Student: The target is the peptidase M12A domain of the zinc metalloproteinase nas-9, from Caenorhabditis elegans.

Target sequence: SAVQKWDIWKPIQYTLDDSLEESDKKDIRDALHEISINTCILFRYNATPKGYHLNYMKVDSTTFCGLSYVGRTDPANPIYLSFQCGDNRGVAMHETMHALGVSHQHLRLDRDKYIKIDWSNIDPQHYDTFAISDAKLYTSYGTKYAYDSIMHYNAYLGAKDPNKPTMIPLVNPQENTPKLGQRAKLTRGDIRLLKKMYCR

Starting minibinder: MTLEEVKEKYKSMSSEERRKFAIEVAEKYKNSSPEERKLAIDMVIVALFGPNAESDSPGSPENIDLFKKLLKMLRN

The predicted pose of the binder on its target:
Amino acid sequence: SAVQKWDIWKPIQYTLDDSLEESDKKDIRDALHEISINTCILFRYNATPKGYHLNYMKVDSTTFCGLSYVGRTDPANPIYLSFQCGDNRGVAMHETMHALGVSHQHLRLDRDKYIKIDWSNIDPQHYDTFAISDAKLYTSYGTKYAYDSIMHYNAYLGAKDPNKPTMIPLVNPQENTPKLGQRAKLTRGDIRLLKKMYCR
Amino acid sequence: MTLEEVKEKYKSMSSEERRKFAIEVAEKYKNSSPEERKLAIDMVIVALFGPNAESDSPGSPENIDLFKKLLKMLRN
């Protein structure tokens, strides 16, 4: 079935688990604020939500930055964040985008028009990390491929040789390669996608 | 077992073997010291999501469901 979207007639409820430090909570609130000021999506803190909500939790680990389901899950969406990777506000925003139903950019149906994947630099057992999204479950809502999307991986995802990229832009590669993997901000393409998904 | 050994072992395991391994790690360390349980969480993450999982490698829902259960085990 299709990825579950949120009903946004009311603000999306969220909790902040006791595992979070005050600076972590600030990063999360700032991430949610950036989404809200750019779209119609509003968030409301609720310590004891009775329905669907986002549940932000800290997992203090150097092995990952964040983890989230894609789309709304019943009754809560856990969002796990390490706060160990820098750009912590941006990572929180990225994982929140997943919970809102947004997949990774490099897994779009049209990705092969925009990036070349160097399969020789990827172990075959990891090819599933590059599997194109099922169109029946995930859609890009008519938006253009965006190299600078906060949902795009960096050029070295899955690399056997870390000095060689696994993803190379086909369009203006000198200009576009450094854009891959940014986590500093919600970009124009990201905002357009959220508006098409939720703000008609 | 060290985290580097888990990263190497990951390369040779199927998805099902990775899930079984994650369960075994959690069971082995659930009553260990807080520092050992923290290491076990790292091992579980690597087993389920890979050794070079940038933040954003969403595992299958099945792996995220399992991680949720194992994290509760290792924190309690």

All structures and binding changes here come from a model's assessment of each variant's interface, so they are computed rather than measured.

What does the binder mutation p.Asp56Arg do?

Tutor: This loop aspartate hydrogen-bonds to target His94 and Tyr153 and pairs with Arg183, but lies near the like-charged Glu95. With arginine, predicted binding is unchanged, so the starting design remains the incumbent. Arg56 keeps the backbone bond to Tyr153 and reaches target Thr63 and Phe64, perhaps an even trade.

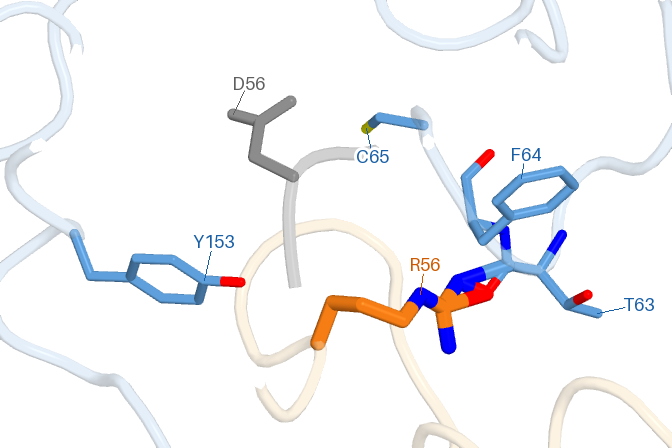
Binder p.Asp56Arg, old side chain gray and new orange, with target Thr63, Phe64 and Tyr153 in blue. Each close-up shows one of several predicted models, with close polar atoms joined by dashes; only those that persist from model to model count as bonds in the text.

Student: What about p.Glu54Tyr, p.Ser55Trp and p.Asp65Tyr?

Tutor: Binder loop residues Glu54 and Ser55 only graze the target, while Asp65, on helix 4, hydrogen-bonds to target Tyr69. The modelled interface deteriorates. All three aromatics find contacts, but the binder shifts and Tyr65 leaves Tyr69 for the target's Thr73 to Pro78 stretch. Their combined bulk may not fit the original arrangement.

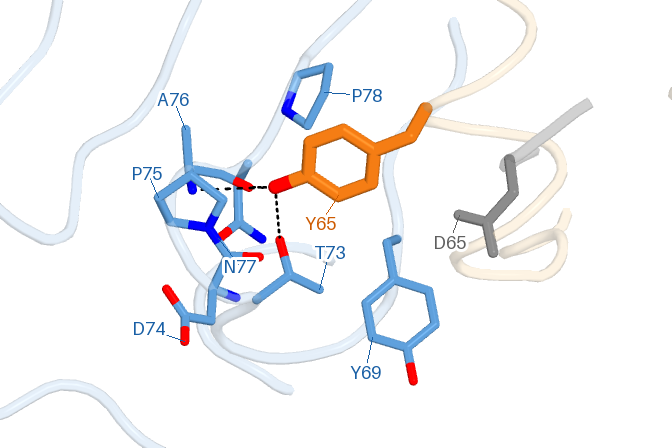
Binder p.Asp65Tyr with target Tyr69, Thr73, Pro75 and Pro78.

Student: And p.Arg18Lys?

Tutor: Arg18, on binder helix 2, brushes target Gln125. Predicted affinity holds level, and the incumbent stays. Lysine hydrogen-bonds to Gln125, but this charge-preserving swap seems too peripheral to matter.

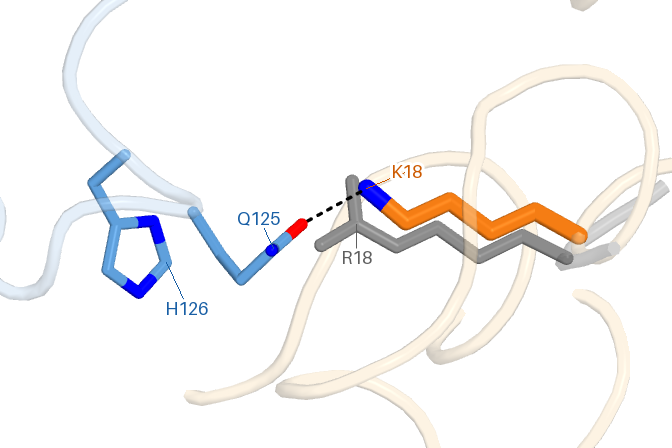
Binder p.Arg18Lys with target Gln125 and His126.

Student: How do p.Ser55Gly and p.Asp56Met fare?

Tutor: Ser55 skims target Phe64 to Gly66, and Asp56 engages target His94, Tyr153 and Arg183. The predicted effect is negative. Methionine lies against target Cys65, Gly66 and Arg183, without the salt bridge. Since arginine is tolerated at 56, losing the acid is an incomplete explanation; glycine may also loosen the loop.

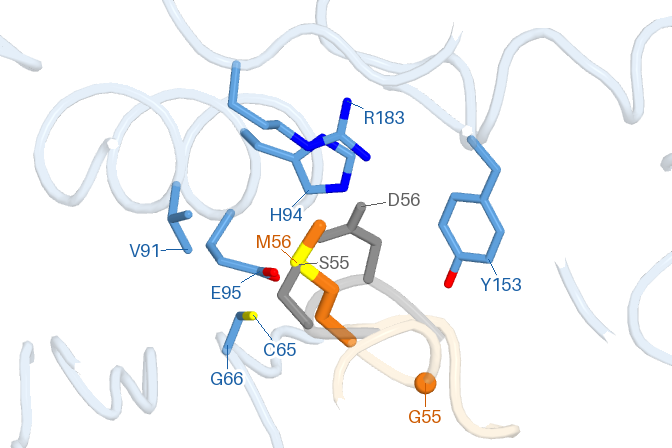
Binder p.Ser55Gly and p.Asp56Met with target Cys65, Gly66, Tyr153 and Arg183.

Student: What happens with p.Ser55Ile?

Tutor: It replaces the same lightly engaged serine. Predicted affinity rises slightly, making this mutant the incumbent. Ile55 only grazes target Tyr153, and binder Asp56 loses its salt bridge, so the contacts do not explain the gain. A branched side chain might restrain the loop.

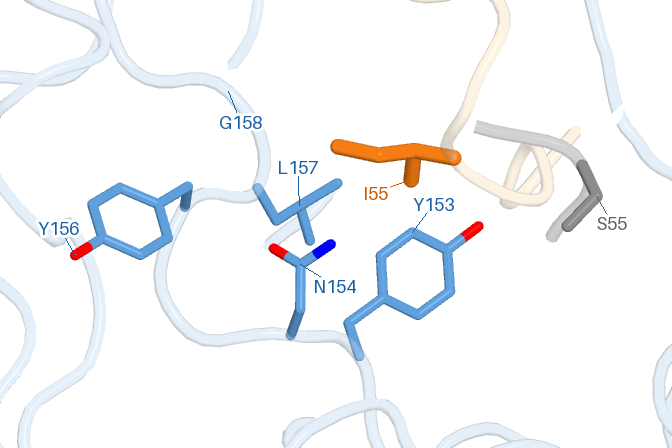
Binder p.Ser55Ile with target Tyr153, Asn154 and Leu157.

Student: What about p.Ala53Pro, p.Gly59Arg and p.Ile64Leu?

Tutor: Ala53 lightly touches the target around Thr63, Gly59 has no regular partner, and Ile64 rests on target Leu67 and Tyr69. The modelled interface improves, and all three are carried forward. Pro53 sits against target Thr63 and Phe64, while Leu64 keeps Tyr69. Arg59 meets target Leu67, bonds to Gly66's backbone and forms a salt bridge with Glu95. Loop stiffening and charge pairing could both help, but their shares cannot be separated.

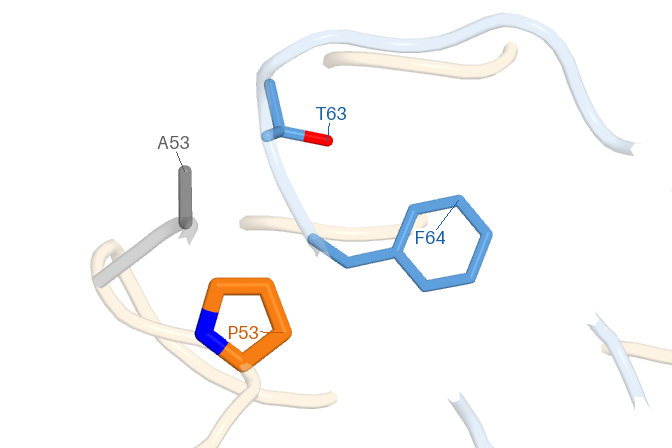
Binder p.Ala53Pro with target Thr63 and Phe64.

Student: And p.Tyr10Gln, p.Asp56Val and p.Ser57Asn?

Tutor: In the incumbent, Tyr10 brushes target Gln125, Asp56's backbone bonds to target His104, and Ser57 rests on target Thr129. Predicted binding is probably reduced. Gln10 bonds to Gln125 and Val56 meets target His104 and Leu107, but Asn57 leaves Thr129 and the binder shifts. Disturbing the loop may outweigh the new contacts.

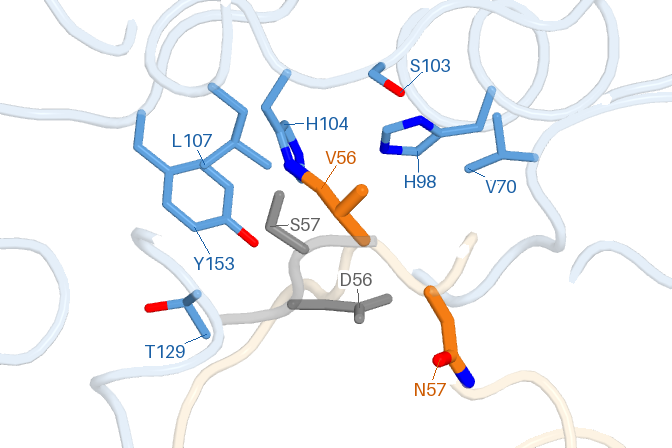
Binder p.Asp56Val and p.Ser57Asn with target His104, Leu107 and Thr129.

Student: What does p.Glu54Met do?

Tutor: Glu54 makes only glancing contact with target Tyr153 and Leu157. The predicted effect is neutral, and the mutation is not kept. The binder shifts, but methionine is just as loosely engaged, which may be why little changes.

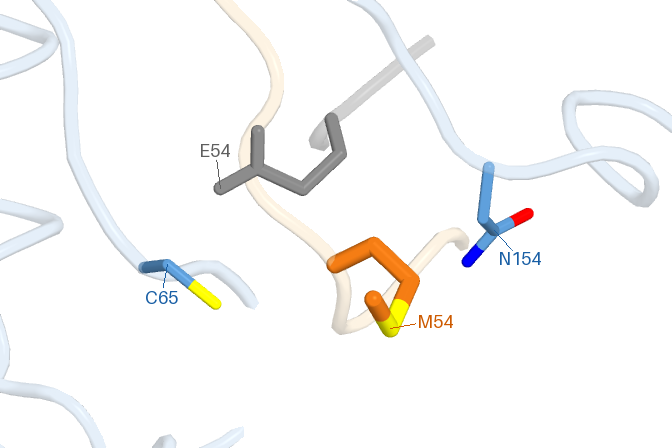
Binder p.Glu54Met with target Cys65 and Asn154.

Student: How about p.Thr2Asp?

Tutor: Thr2, near the binder's amino terminus, has no lasting target contact. Predicted affinity probably falls. Aspartate has none either, yet the binder moves and its Ile55 loses a contact with target Leu157. Nothing at position 2 itself explains this.

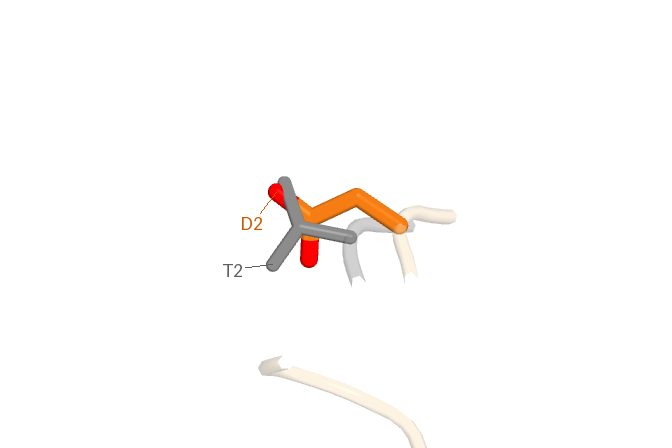
Binder p.Thr2Asp, with no target residue near enough to draw.

Student: And p.Ala47Ile with p.Leu64Ile?

Tutor: Ala47, on binder helix 3, has no stable partner, while Leu64 leans on target Tyr69. The modelled interface probably deteriorates. Ile47 finds no partner and Ile64 retains Tyr69, but the binder shifts. Because earlier incumbents accommodate Ile64, extra bulk at 47 is a plausible, unproven cause.

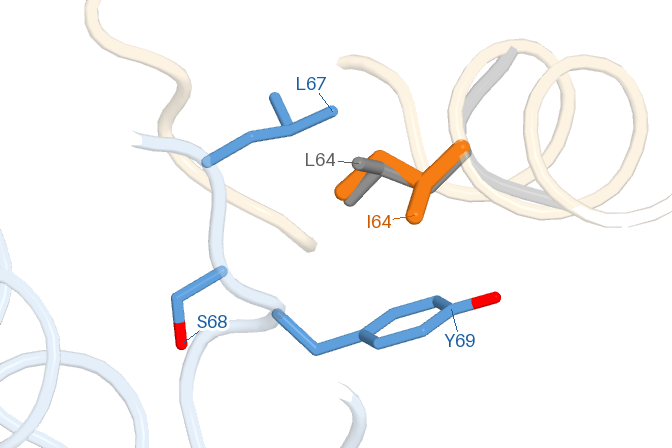
Binder p.Leu64Ile with target Leu67, Ser68 and Tyr69.

Student: What comes of p.Asp42Gln, p.Asp56Gln and p.Pro58Val?

Tutor: Asp42, on helix 3, bonds to target Ser61 and touches Thr63; Asp56's backbone bonds to target His104; Pro58 has no steady partner. Predicted binding is essentially unchanged, so the incumbent stands. Gln42 bonds to target Asp60's backbone, Gln56 to target His94, and Val58 meets target Leu107. Glutamine seems able to fill both polar roles in this combination.

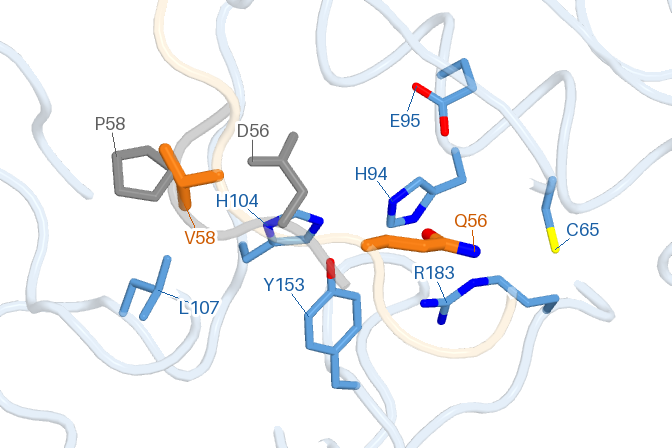
Binder p.Asp56Gln and p.Pro58Val with target His94, His104, Leu107 and Tyr153.

Student: What about p.Leu3Asn, p.Ile41Leu and p.Pro53His?

Tutor: Binder Leu3 and Pro53 both rest on target Thr63, the proline also on Phe64, and Ile41 grazes target Val59. The predicted effect is probably negative. His53 bonds to the target backbone from Thr63 to Cys65, and Leu41 stays marginal, but Asn3 moves to target Ile132 as the binder shifts. The new bonds may not repay the loss of leucine's packing and proline's rigidity.

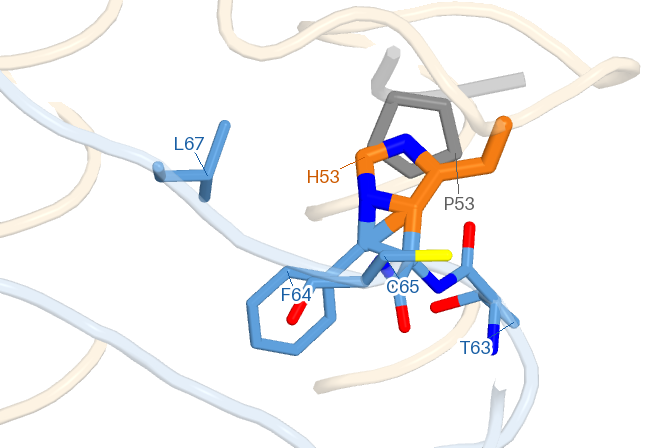
Binder p.Pro53His with target Thr63, Phe64 and Cys65.

Student: And p.Lys38Asn, p.Asp42Asn and p.Leu64Phe?

Tutor: Lys38, on helix 3, forms a salt bridge with target Asp60, Asp42 bonds to target Ser61, and Leu64 touches target Tyr69. Predicted affinity falls sharply. Asn42 keeps its bond, but Asn38 scarcely reaches Asp60. Phe64 spreads from target Leu67 to Tyr80, the binder shifts, and its Asp65 loses its bonds to Tyr69. Lost charge pairing and crowding are both plausible causes.

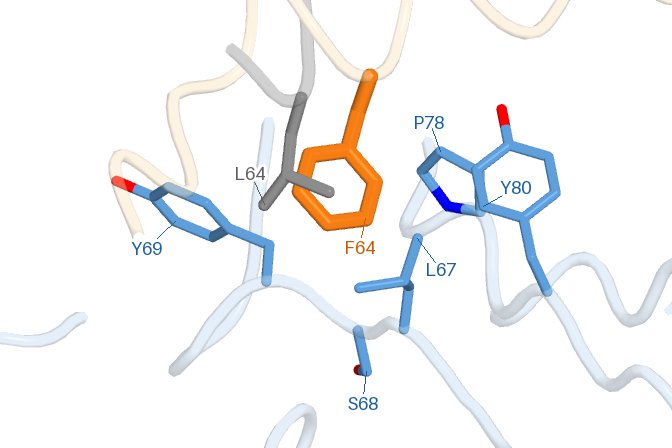
Binder p.Leu64Phe with target Leu67, Tyr69, Pro78 and Tyr80.

Student: How do p.Ile55Ser, p.Arg59Gly and p.Leu64Ser fare?

Tutor: Ile55 now lies against target His126, Thr129 and Leu157, Arg59 pairs with target Glu95, and Leu64 covers target Tyr69. Predicted binding is greatly reduced. The binder docks differently: Ser55 has no consistent partner, while Gly59 and Ser64 bond to target Asp60 and Thr63, respectively. Shrinking three side chains at once likely removes the packing that positions the binder.

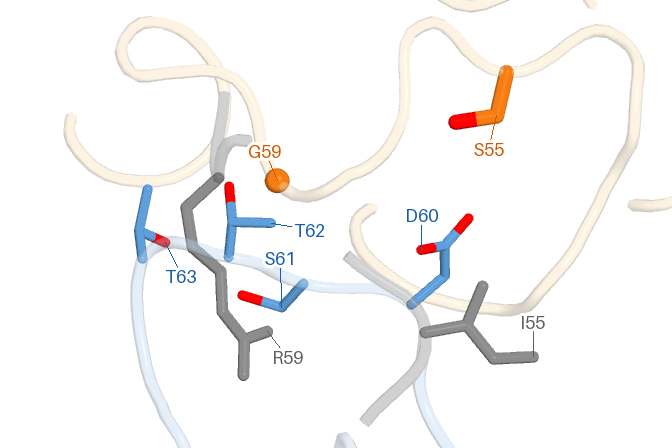
Binder p.Arg59Gly and p.Ile55Ser with target Asp60, Ser61, Thr62 and Thr63.

Student: What about p.Tyr10Ile and p.Leu39Lys?

Tutor: Tyr10, on helix 1, skims target Gln125, and Leu39, on helix 3, has no regular target contact. Predicted affinity rises, and this mutant becomes the incumbent. Neither new side chain adds a contact, so the benefit appears indirect and cannot be assigned to either. Elsewhere, binder Pro53 gains a backbone bond with target Cys65, and binder Asp56 bonds to target His98.

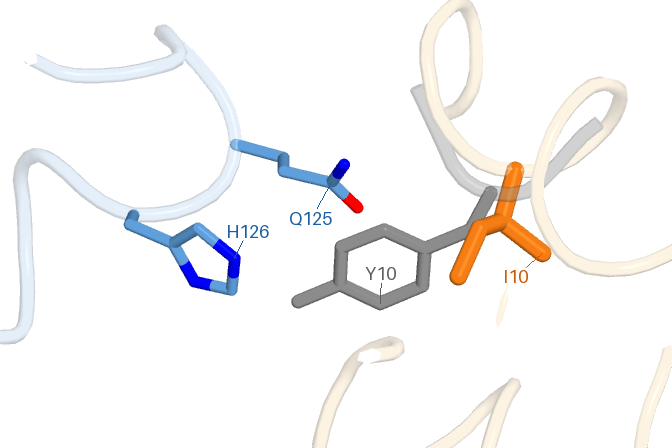
Binder p.Tyr10Ile with target Gln125 and His126.

Student: What does p.Arg75Ile do?

Tutor: Arg75, at the end of binder helix 4, hydrogen-bonds to the backbone of target Lys58. The modelled interface deteriorates severely. Isoleucine finds no partner, the binder shifts, and the bond between binder Pro53 and target Cys65 disappears. The long hydrogen-bond donor probably tethers this helix, which a short hydrocarbon side chain cannot do.

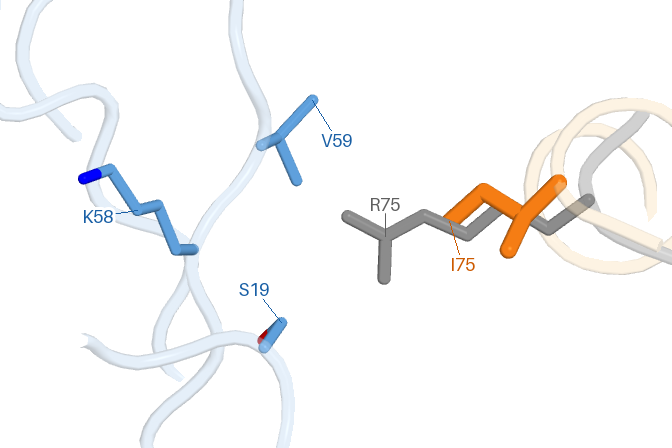
Binder p.Arg75Ile with target Ser19, Lys58 and Val59.

Student: And p.Lys38Tyr, p.Phe49Ile and p.Lys68Tyr?

Tutor: Lys38 pairs with target Asp60, Phe49 rests on target Leu67, and Lys68 brushes target Tyr69, Pro78 and Tyr80. The predicted effect is strongly negative. The binder cannot be placed reliably, so its new contacts are unknown. Losing a salt bridge together with aromatic packing is a possible reason.

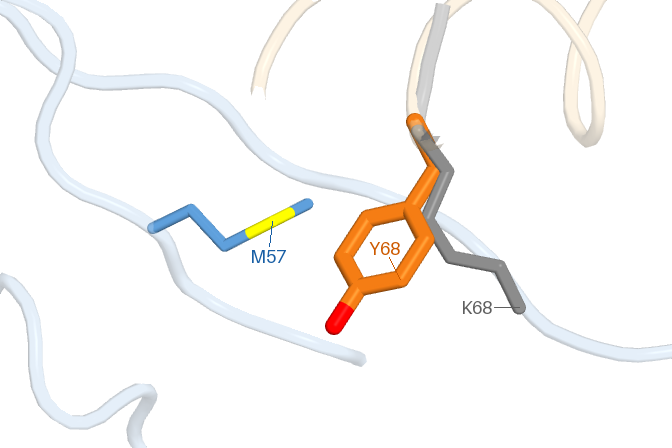
Binder p.Lys68Tyr with target Met57.

Student: Which design comes out best overall?

Tutor: The one carrying p.Tyr10Ile, p.Leu39Lys, p.Ala53Pro, p.Ser55Ile, p.Gly59Arg and p.Ile64Leu. Its predicted binding is far better than the starting design's, and its interface is modelled with confidence.

Final sequence: MTLEEVKEKIKSMSSEERRKFAIEVAEKYKNSSPEERKKAIDMVIVALFGPNPEIDSPRSPENLDLFKKLLKMLRN

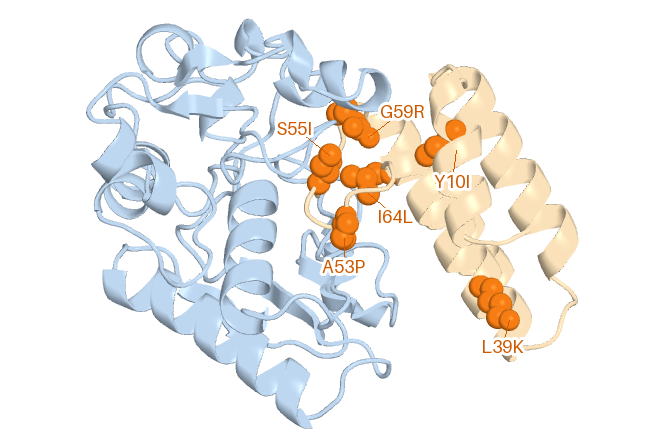
The whole final complex, target pale blue and binder pale orange, with side chains that differ from the start as orange spheres.

Student: So what does this target want from a binder?

Tutor: The predictions favor two helices with a well-seated loop between them. On binder helix 3, positive Lys38 pairs with target Asp60 and a polar residue at 42 bonds near Ser61. The binder's hydrophobic Ile45, Val46 and Phe49, helped by Leu3, cover target Thr63, Phe64 and Leu67.

On helix 4, they favor a medium aliphatic residue at 64 and hydrogen-bonding Asp65 against target Tyr69, with hydrophobic Phe67 and Leu71 on target Tyr80. Binder Arg75, reaching target Lys58's backbone, has the strongest support from a single mutation.

In the loop, they favor Pro53 against target Thr63 and Phe64, and Ile55 against target His126 and Leu157. Binder Asp56 bonds to target His94, His98 and His104, though arginine and glutamine are tolerated there in earlier designs. Binder Arg59 ends up against target Thr129, so its salt bridge is not a constant feature.

The predictions disfavor replacing Arg75 with isoleucine. From combined mutations, they also caution against removing Lys38, placing bulky aromatics at 64 or 65, and shrinking 55, 59 and 64 together. Extra contacts that come with a displaced binder bring no predicted gain.